# An antibody Fv against a bacterial cold shock domain

The target is a cold shock domain-containing protein from a Deltaproteobacteria bacterium, and the sequence used may represent just one domain of it. Cold shock domains are small β-barrels that typically bind single-stranded nucleic acids.

Target sequence: MPAGPKSKGKIKKMVRDRGFGFIRGDDGKEVFFHRSGLNAGEYDVLNEGDIVEYIVQEGPRGARAEHVRHATAESATA

Starting antibody Fv, heavy and light variable domains: VH: QVQLVQSGAEVKKPGSSVKVSCKASGGNFNNLDISWVRQAPGQGLEWMGGIIIRYDATNYAQKFQGRVTITADESSAYMELSSLRSEDTAVYYCATIPLDREYGAFDYWGQGTLVTVSS VL: DIQMTQSPSTLSASVGDRVTITCRASQNINTSLAWYQQKPGKAPNLLIYKASNLWTGVPSRFSGSGSGTEFTLTISSLQPDDLATYYCQQSRNIKTFGQGTKVEVK

A model of the two together, with the target as the first chain:
């Protein structure tokens, strides 16, 4: 169940041996994500260059993206 | 060269908790990914979880979810394991990968901390 | 979880022998595989990362190969210093270790 405002961006880099990556948001900000913030299997279907939706979560050391998934056809059109 | 120095051995009763520290030196702590790996006597290595310091991003093995908490301050990582049982008797290692590495192999290890759980 | 199975569990060999240890993953891990050496009473030491890359300072008699689900660690000519337990570890999805291979001298 997605909650909170959705952000949209493009996966800039994935480091698969480490389970993380970075998204360049449509707002121009780069945001970190890790497989632990995703459901099982979701990390493995993502690729660099994919257009994604995500929710920004604030933490003690900065923001990170959670619930990263491929944007729908509606979300992919900007 | 990153060096990892862990806190000393502990003897604990069943049902209690233990918190092991891992102090990093010789590098930029904020750029480390620190994991905890344990080894019961005569047994193999078991990954428990880790923390990417820069992003406070924790990830835990399913077996330990709900019992382990990994945290960090400016120079040390901590692993707390709760509801201890005799099966938790092991040497606990911290191990690290610099954040800028693209491999998932641990290139530096602490010396290990023996935790003994006995009544 | 991705299970890692090593074989053999124990291996006896003579100094100078070629030693091969295998590691099988329960699912495809591409090349996200490391090998470690551990001597009694000590922390493990990294030998190989990304299946085939020799870590700094590791003797060239060690080599790694494989991808997907089948991996090998080879010691081309066993030395006394190589008597230890060896572990593989995958990092494709969380981290899991094989159960270890103890190398002993005949």
């Amino acid at each position: 169940m997605p909650a909170g405002p959705k952000s949209k961006g493009k996966i800039k880099k994935m480091v698969r041996d480490r389970g993380f990556g970075f998204i360049r948001g449509d707002d121009g900000k780069e945001v970190f994500f890790h497989r632990s913030g995703l459901n099982a299997g979701e990390y493995d279907v993502l690729n660099e260059g994919d257009i994604v939706e995500y929710i920004v979560q604030e933490g003690p050391r900065g923001a990170r993206a959670e619930h990263v998934r491929h944007a729908t056809a509606e979300s992919a059109t900007a | 060269q990153v060096q990892l120095v862990q806190s000393g051995a502990e003897v604990k009763k069943p049902g209690s908790s233990v918190k092991v520290s891992c102090k990093a030196s010789g590098g930029n702590f904020n750029n480390l990914d620190i994991s905890w790996v344990r080894q019961a006597p005569g047994q193999g290595l078991e990954w428990m979880g880790g923390i990417i310091i820069r992003y406070d991003a924790t990830n835990y093995a399913q077996k330990f979810q709900g019992r382990v908490t990994i945290t960090a301050d400016e120079s040390s990582a901590y692993m707390e394991l709760s509801s201890l049982r005799s099966e938790d008797t092991a040497v606990y290692y911290c191990a690290t990968i610099p954040l800028d590495r693209e491999y998932g192999a641990f290139d530096y290890w602490g010396q290990g901390t023996l935790v003994t759980v006995s009544s | 979880d991705i299970q890692m199975t090593q074989s053999p569990s124990t291996l006896s060999a003579s100094v100078g022998d070629r030693v091969t240890i295998t590691c099988r993953a329960s699912q495809n891990i591409n090349t996200s595989l490391a090998w470690y050496q551990q001597k009694p009473g000590k922390a493990p030491n990294l030998l190989i990362y990304k299946a085939s890359n020799l870590w700094t300072g590791v003797p060239s008699r060690f080599s790694g190969s494989g991808s997907g689900t089948e991996f090998t660690l080879t010691i081309s000519s066993l030395q006394p210093d190589d008597l230890a337990t060896y572990y593989c570890q995958q990092s494709r999805n969380i981290k899991t270790f094989g159960q270890g291979t103890k190398v002993e001298v005949k």

The site centred on strands carrying Phe20, Phe22, Phe32 and His34. Around this aromatic face lay Lys13, a loop containing Asp17 and Arg18, another containing Arg61, and a helical segment with Arg35 and Ser36. Antibody residues are prefixed H: or L: for the heavy or light chain, while target residues have no prefix. Numbering runs sequentially along each chain and follows no antibody scheme.

All structures were modelled, and computation, not experiment, decided whether a change strengthened, weakened or maintained binding. Each variant was compared with the parent sequence, meaning the best design up to that point.

## The aromatic face and the Arg18 loop

The substitution H:p.Ile52Lys, in CDR-H2, was predicted to be severely damaging. In the starting design, H:Ile52 rested against Phe20 and Phe32, whereas the lysine variant could not be placed reliably on the target. A plausible reason was that lysine brought a positive charge, which is costly to bury, into a hydrophobic patch with Arg18 nearby.

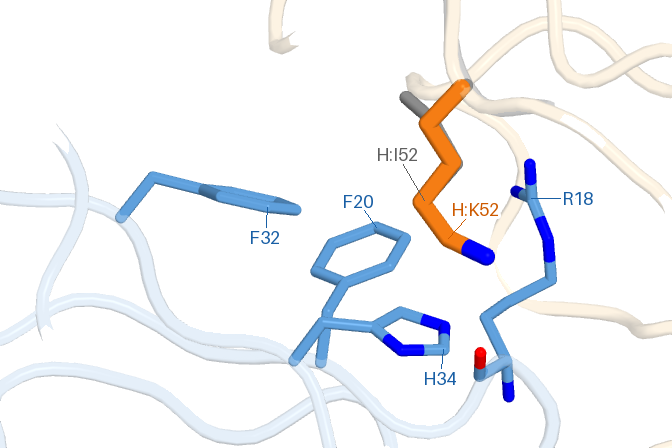
H:p.Ile52Lys laid onto the parent's pose near Arg18, Phe20, Phe32 and His34, with the old side chain gray, the new one orange and target residues blue. Each close-up shows one of several predicted models, with close polar atoms joined by dashes; the text goes by what most predictions agree on, which may be fewer bonds.

Further along CDR-H2, H:p.Ala57Val was predicted to be advantageous. Alanine had lain against Phe32, and valine packed on His34 instead. The larger, branched side chain may have filled the edge of the aromatic face better. Contacts were also given up, between H:Ile52 and Phe20, H:Tyr55 and Phe22, and H:Asp56 and Arg61, so the benefit did not come from a simple accumulation of contacts. This variant became the parent sequence.

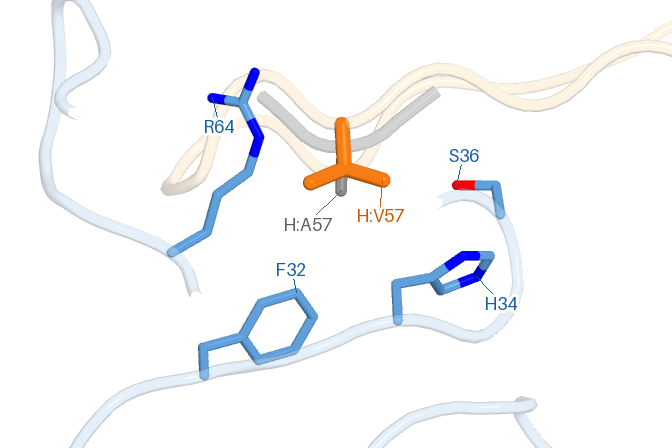
H:p.Ala57Val with Phe32, His34, Ser36 and Arg64 of the target.

In CDR-H3, the prediction for H:p.Pro98Asp was strongly damaging. The proline had made a backbone hydrogen bond to Arg18, and with aspartate no dependable model of the complex emerged. An acid might seem a natural partner for arginine, but this contact belonged to the main chain. Proline restricts backbone rotation and probably held the loop in a shape suited to Arg18.

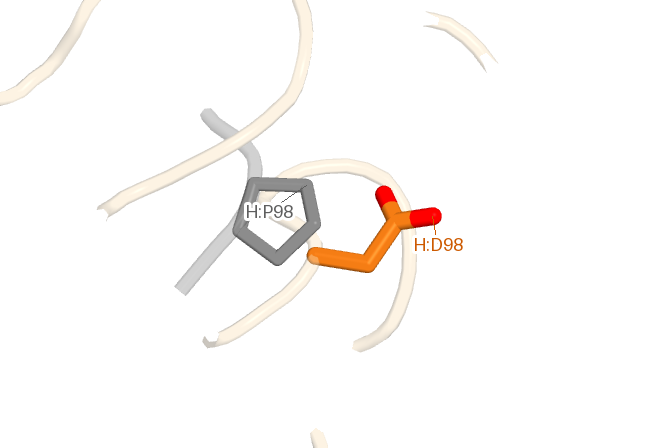
H:p.Pro98Asp, with no target residue close enough to be drawn.

## CDR-H2 and its neighbours, from Arg18 to Arg61

An advantageous outcome was predicted for H:p.Ile53Tyr in CDR-H2. In the parent sequence, isoleucine only packed against Arg61, while tyrosine both packed there and formed a backbone hydrogen bond. A broad aromatic ring suits arginine, whose flat, charged guanidinium group can lie against it. Elsewhere, L:Lys50 came into contact with Asp17, and H:Asn59 left His34. The tyrosine was carried forward alongside H:Val57.

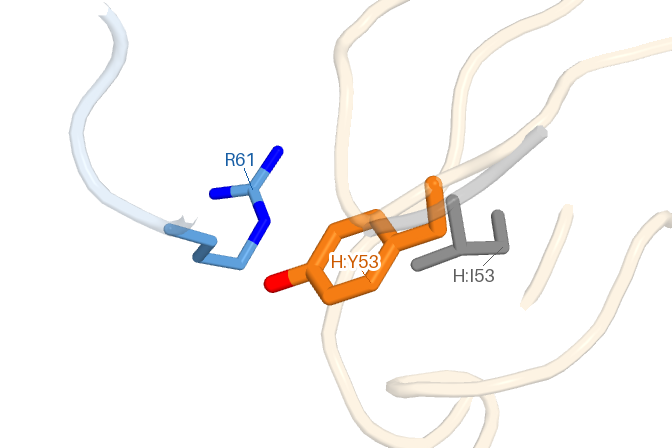
H:p.Ile53Tyr beside Arg61 of the target.

The pair H:p.Ile52Val + L:p.Ser32His was predicted to be highly damaging. H:Ile52 had by then only grazed Phe20, Phe32 and His34, and valine packed on Arg18 and Phe20. In CDR-L1, serine had been hydrogen-bonded to Asp17, but histidine found no stable partner. L:Ser91 and L:Lys50 also lost their contacts with Asp17, and H:Glu102 left Val15, although the heavy chain gained packing elsewhere. Bulky histidine may have disrupted the light chain's fit around Asp17, but neither substitution was tested alone, so the blame could not be assigned.

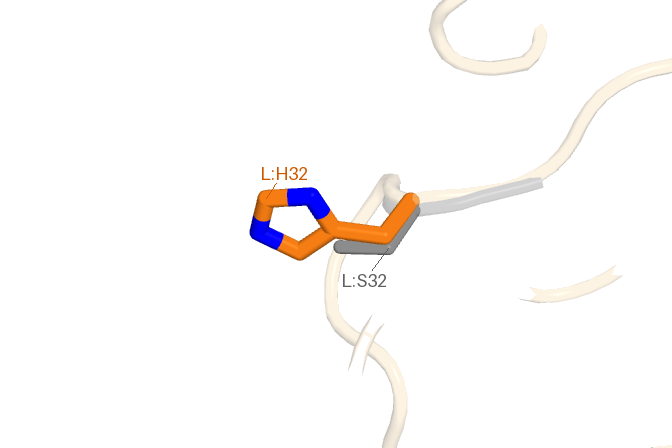
L:p.Ser32His with the old binder laid onto the new pose and no target residue close enough to be drawn.

On the same parent sequence, H:p.Ile52Phe was also predicted to be severely damaging. Isoleucine's light touch on Phe20, Phe32 and His34 gave way to a complex with no trustworthy pose. An aromatic ring looked chemically appropriate for this face, and the available contacts did not explain the result. The larger side chain may not have fitted among the neighbours it had in this variant.

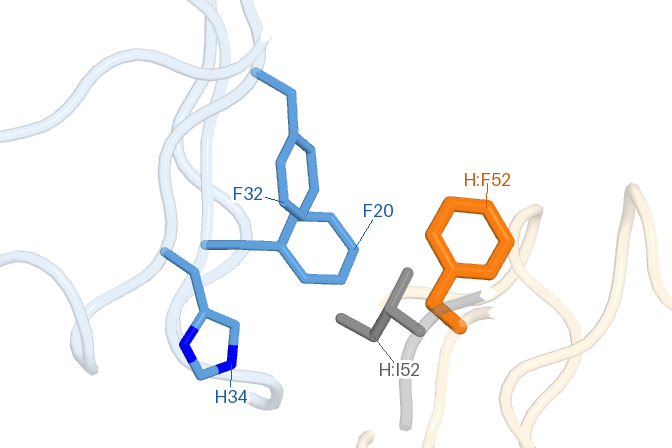
H:p.Ile52Phe laid onto the parent's pose, with Phe20, Phe32 and His34.

H:p.Tyr53Pro was predicted to be damaging. Like tyrosine, proline packed on Arg61 and kept the backbone hydrogen bond to it. However, H:Asp56 lost the salt bridge it had formed with Arg61, and H:Leu99 lost its backbone hydrogen bond to Arg18, while H:Asn59 gained contact with Ser36. The tyrosine ring may therefore have helped position Arg61 for other partners.

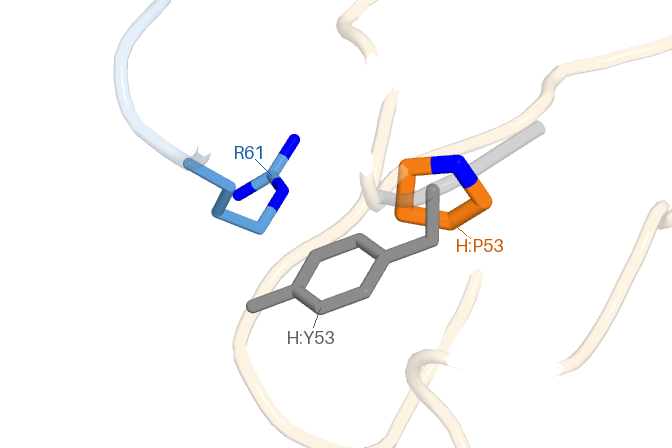
H:p.Tyr53Pro beside Arg61 of the target.

A damaging effect was likewise predicted for H:p.Tyr53Ser. Serine scarcely reached Arg61, leaving neither tyrosine's packing nor its backbone hydrogen bond, and the H:Asp56 salt bridge again disappeared. A hydroxyl group was evidently no substitute for the ring. Together, isoleucine, proline and serine suggested that this position benefited from a large, flat surface. H:Tyr53 stayed.

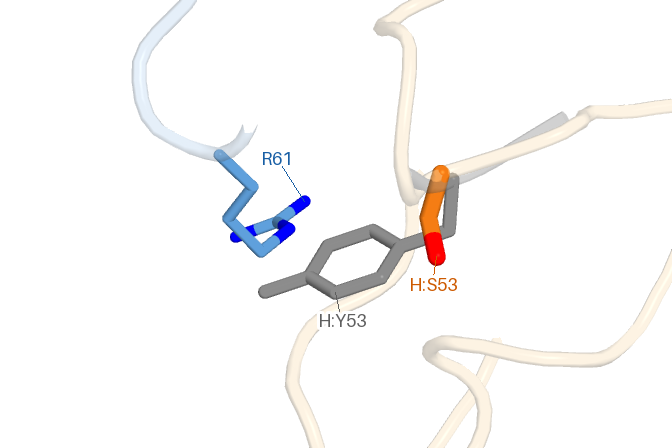
H:p.Tyr53Ser beside Arg61 of the target.

The combination H:p.Asp33Glu + H:p.Ile52Phe was predicted to be advantageous. In CDR-H1, glutamate preserved aspartate's salt bridge with Arg18. Phenylalanine packed on Phe20, Phe32 and His34, which isoleucine had only brushed, and H:Val57 gained contact with Phe32. The contacts of H:Glu102 with Val15 and of L:Lys50 with Asp17 were lost.

The same phenylalanine had fared very poorly on the same parent sequence, so its value depended on H:Glu33. Glutamate is one methylene longer than aspartate and may have held Arg18 in a way that left room for the ring. Its effect alone remained unknown. Both substitutions entered the parent sequence.

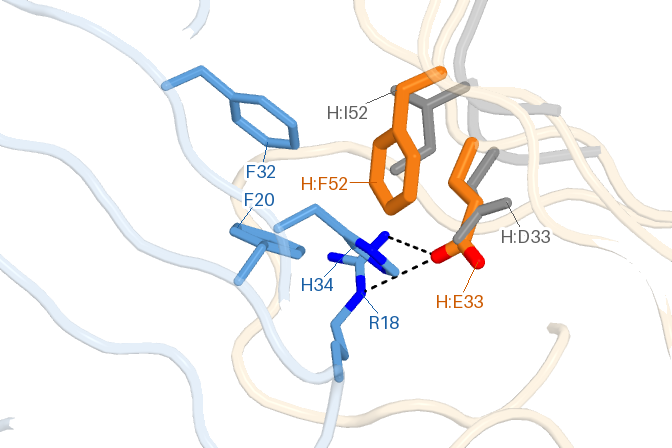
H:p.Asp33Glu + H:p.Ile52Phe with Arg18, Phe20, Phe32 and His34.

For H:p.Arg54Pro, in CDR-H2, the prediction was severely damaging. The arginine had packed against Arg61 despite their like charges, whereas proline made no lasting target contact. The pose shifted, H:Tyr53 lost both its packing and its hydrogen bond to Arg61, and the H:Asp56 salt bridge broke. Proline lacks a backbone amide hydrogen and permits few conformations, so it probably distorted the loop that presented these residues.

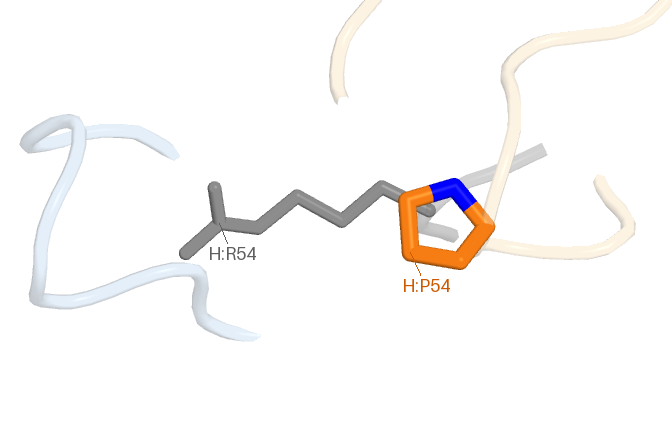
H:p.Arg54Pro with the old binder laid onto the new pose and no target residue close enough to be drawn.

## The rim at Arg35 and Ser36

In CDR-L3, L:p.Arg92Gln was predicted to be tolerated, with essentially no change in binding. Arginine had made only glancing contact with Arg16, Asp17, Gly19 and Arg35, while glutamine formed a backbone hydrogen bond to Arg35. H:Asn59 gained a hydrogen bond to Ser36 and L:Lys50 returned to Asp17, but H:Leu99 lost its backbone bond to Arg18. Removing a positive charge near target arginines might have been expected to help, yet the gains and losses apparently balanced. The parent sequence was retained.

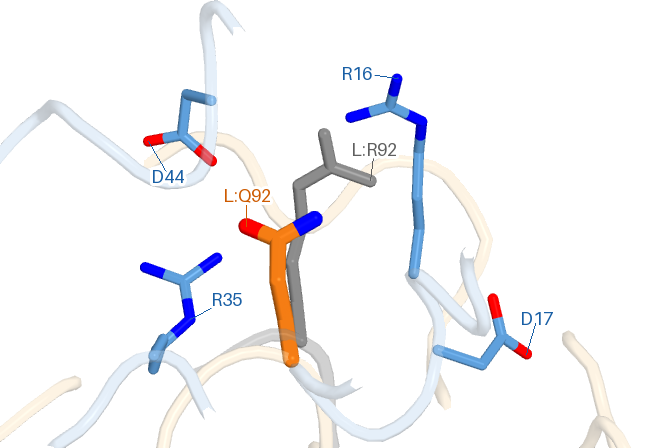
L:p.Arg92Gln with Arg16, Asp17, Arg35 and Asp44.

H:p.Thr58Glu, in CDR-H2, was predicted to be tolerated too, leaving the design about level with its parent. Threonine and glutamate each just skimmed Ser36. The added negative charge found no salt-bridge partner, which suggested that a basic target offered little reward for an acid placed at the periphery. The substitution was not kept.

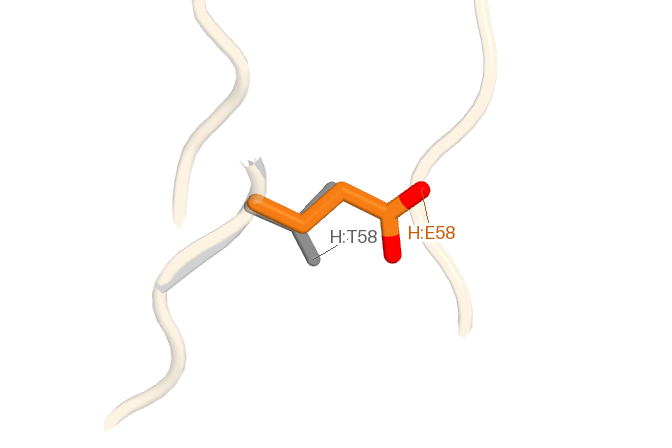
H:p.Thr58Glu, with no target residue close enough to be drawn.

## The basic residues Lys13, Arg18 and Arg61

A strongly damaging effect was predicted for H:p.Glu102Gly in CDR-H3. Glutamate had formed a salt bridge with Lys13, and the glycine variant yielded no reliable complex. Glycine removed the charge and also allowed the backbone more freedom. Either change could have mattered, particularly since nearby residues in this loop held Arg18 through their main chain.

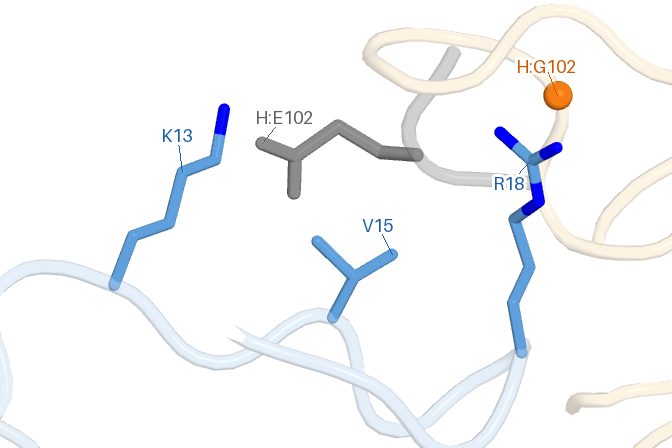
H:p.Glu102Gly laid onto the parent's pose, with Lys13, Val15 and Arg18.

In the same loop, H:p.Ile97Ser was predicted to be highly damaging. Isoleucine had packed on Arg18 and made a backbone hydrogen bond to it, but with serine the binding mode became uncertain. Serine could in principle make the same main-chain bond, so the likelier loss was the hydrophobic bulk that supported the arginine or the surrounding loop.

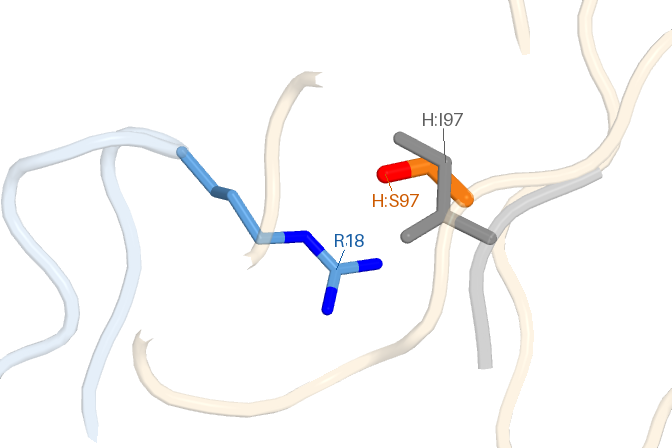
H:p.Ile97Ser laid onto the parent's pose beside Arg18.

In CDR-H2, H:p.Tyr53Asp + H:p.Arg54Met was predicted to be severely damaging. Aspartate kept the backbone hydrogen bond to Arg61 and replaced tyrosine's packing with a salt bridge. Methionine packed on Arg61, as arginine had, and added a main-chain hydrogen bond with Gly62. H:Asn30 gained contact with Arg61 and H:Asp56 with Pro60, but H:Asp56 lost its own salt bridge to Arg61.

The new contacts looked favourable and did not explain the size of the decline. Loss of the tyrosine ring fitted the earlier results at position 53, although the two substitutions could not be separated. The parent sequence was left unchanged.

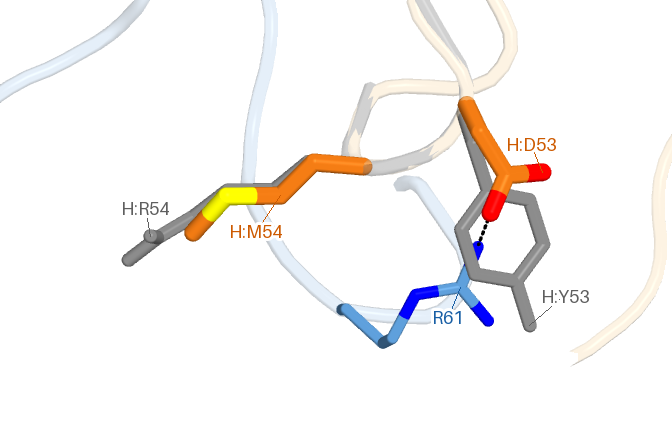
H:p.Tyr53Asp + H:p.Arg54Met beside Arg61 of the target.

## The interface as a whole

The best design carried H:p.Asp33Glu + H:p.Ile52Phe + H:p.Ile53Tyr + H:p.Ala57Val, with the light chain unaltered. It was predicted to be far better than the starting design, and its interface was modelled with confidence.

Final sequences: VH: QVQLVQSGAEVKKPGSSVKVSCKASGGNFNNLEISWVRQAPGQGLEWMGGIFYRYDVTNYAQKFQGRVTITADESSAYMELSSLRSEDTAVYYCATIPLDREYGAFDYWGQGTLVTVSS VL: DIQMTQSPSTLSASVGDRVTITCRASQNINTSLAWYQQKPGKAPNLLIYKASNLWTGVPSRFSGSGSGTEFTLTISSLQPDDLATYYCQQSRNIKTFGQGTKVEVK

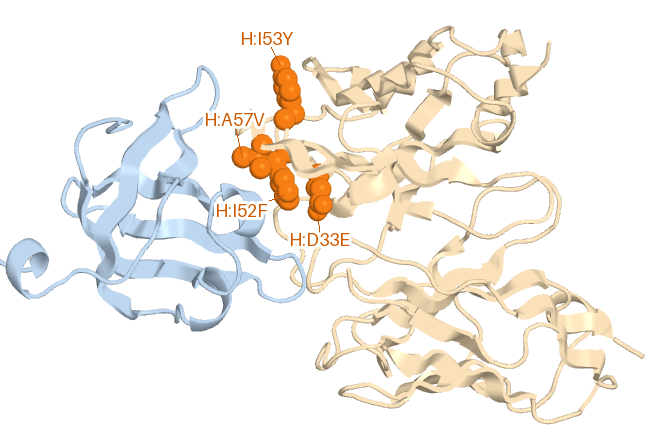
The whole final complex, with the target pale blue, the binder pale orange and side chains that differ from the start as orange spheres.

On the aromatic face, the predictions favoured hydrophobic packing from H:Val57 and H:Phe52, the latter only together with H:Glu33. H:Tyr55 completed that surface against Phe22 and Phe32. At Arg61, they favoured an aromatic ring at H:Tyr53, flanked by H:Arg54 and a salt bridge from H:Asp56.

At Arg18, the preferred arrangement combined the acid H:Glu33, hydrophobic H:Ile97 and a series of CDR-H3 backbone hydrogen bonds, probably organised by H:Pro98. Lys13 was matched by the acidic H:Glu102, and Asp17 by the small, polar L:Ser32 and L:Ser91. The rim positions H:Thr58 and L:Arg92 appeared more permissive.

The predictions argued against lysine at heavy-chain position 52, small side chains at 53, proline at 53 or 54, and replacements at 97, 98 or 102 that removed bulk, rigidity or charge, respectively. They favoured acids placed directly opposite basic residues, provided that packing and loop shape were preserved.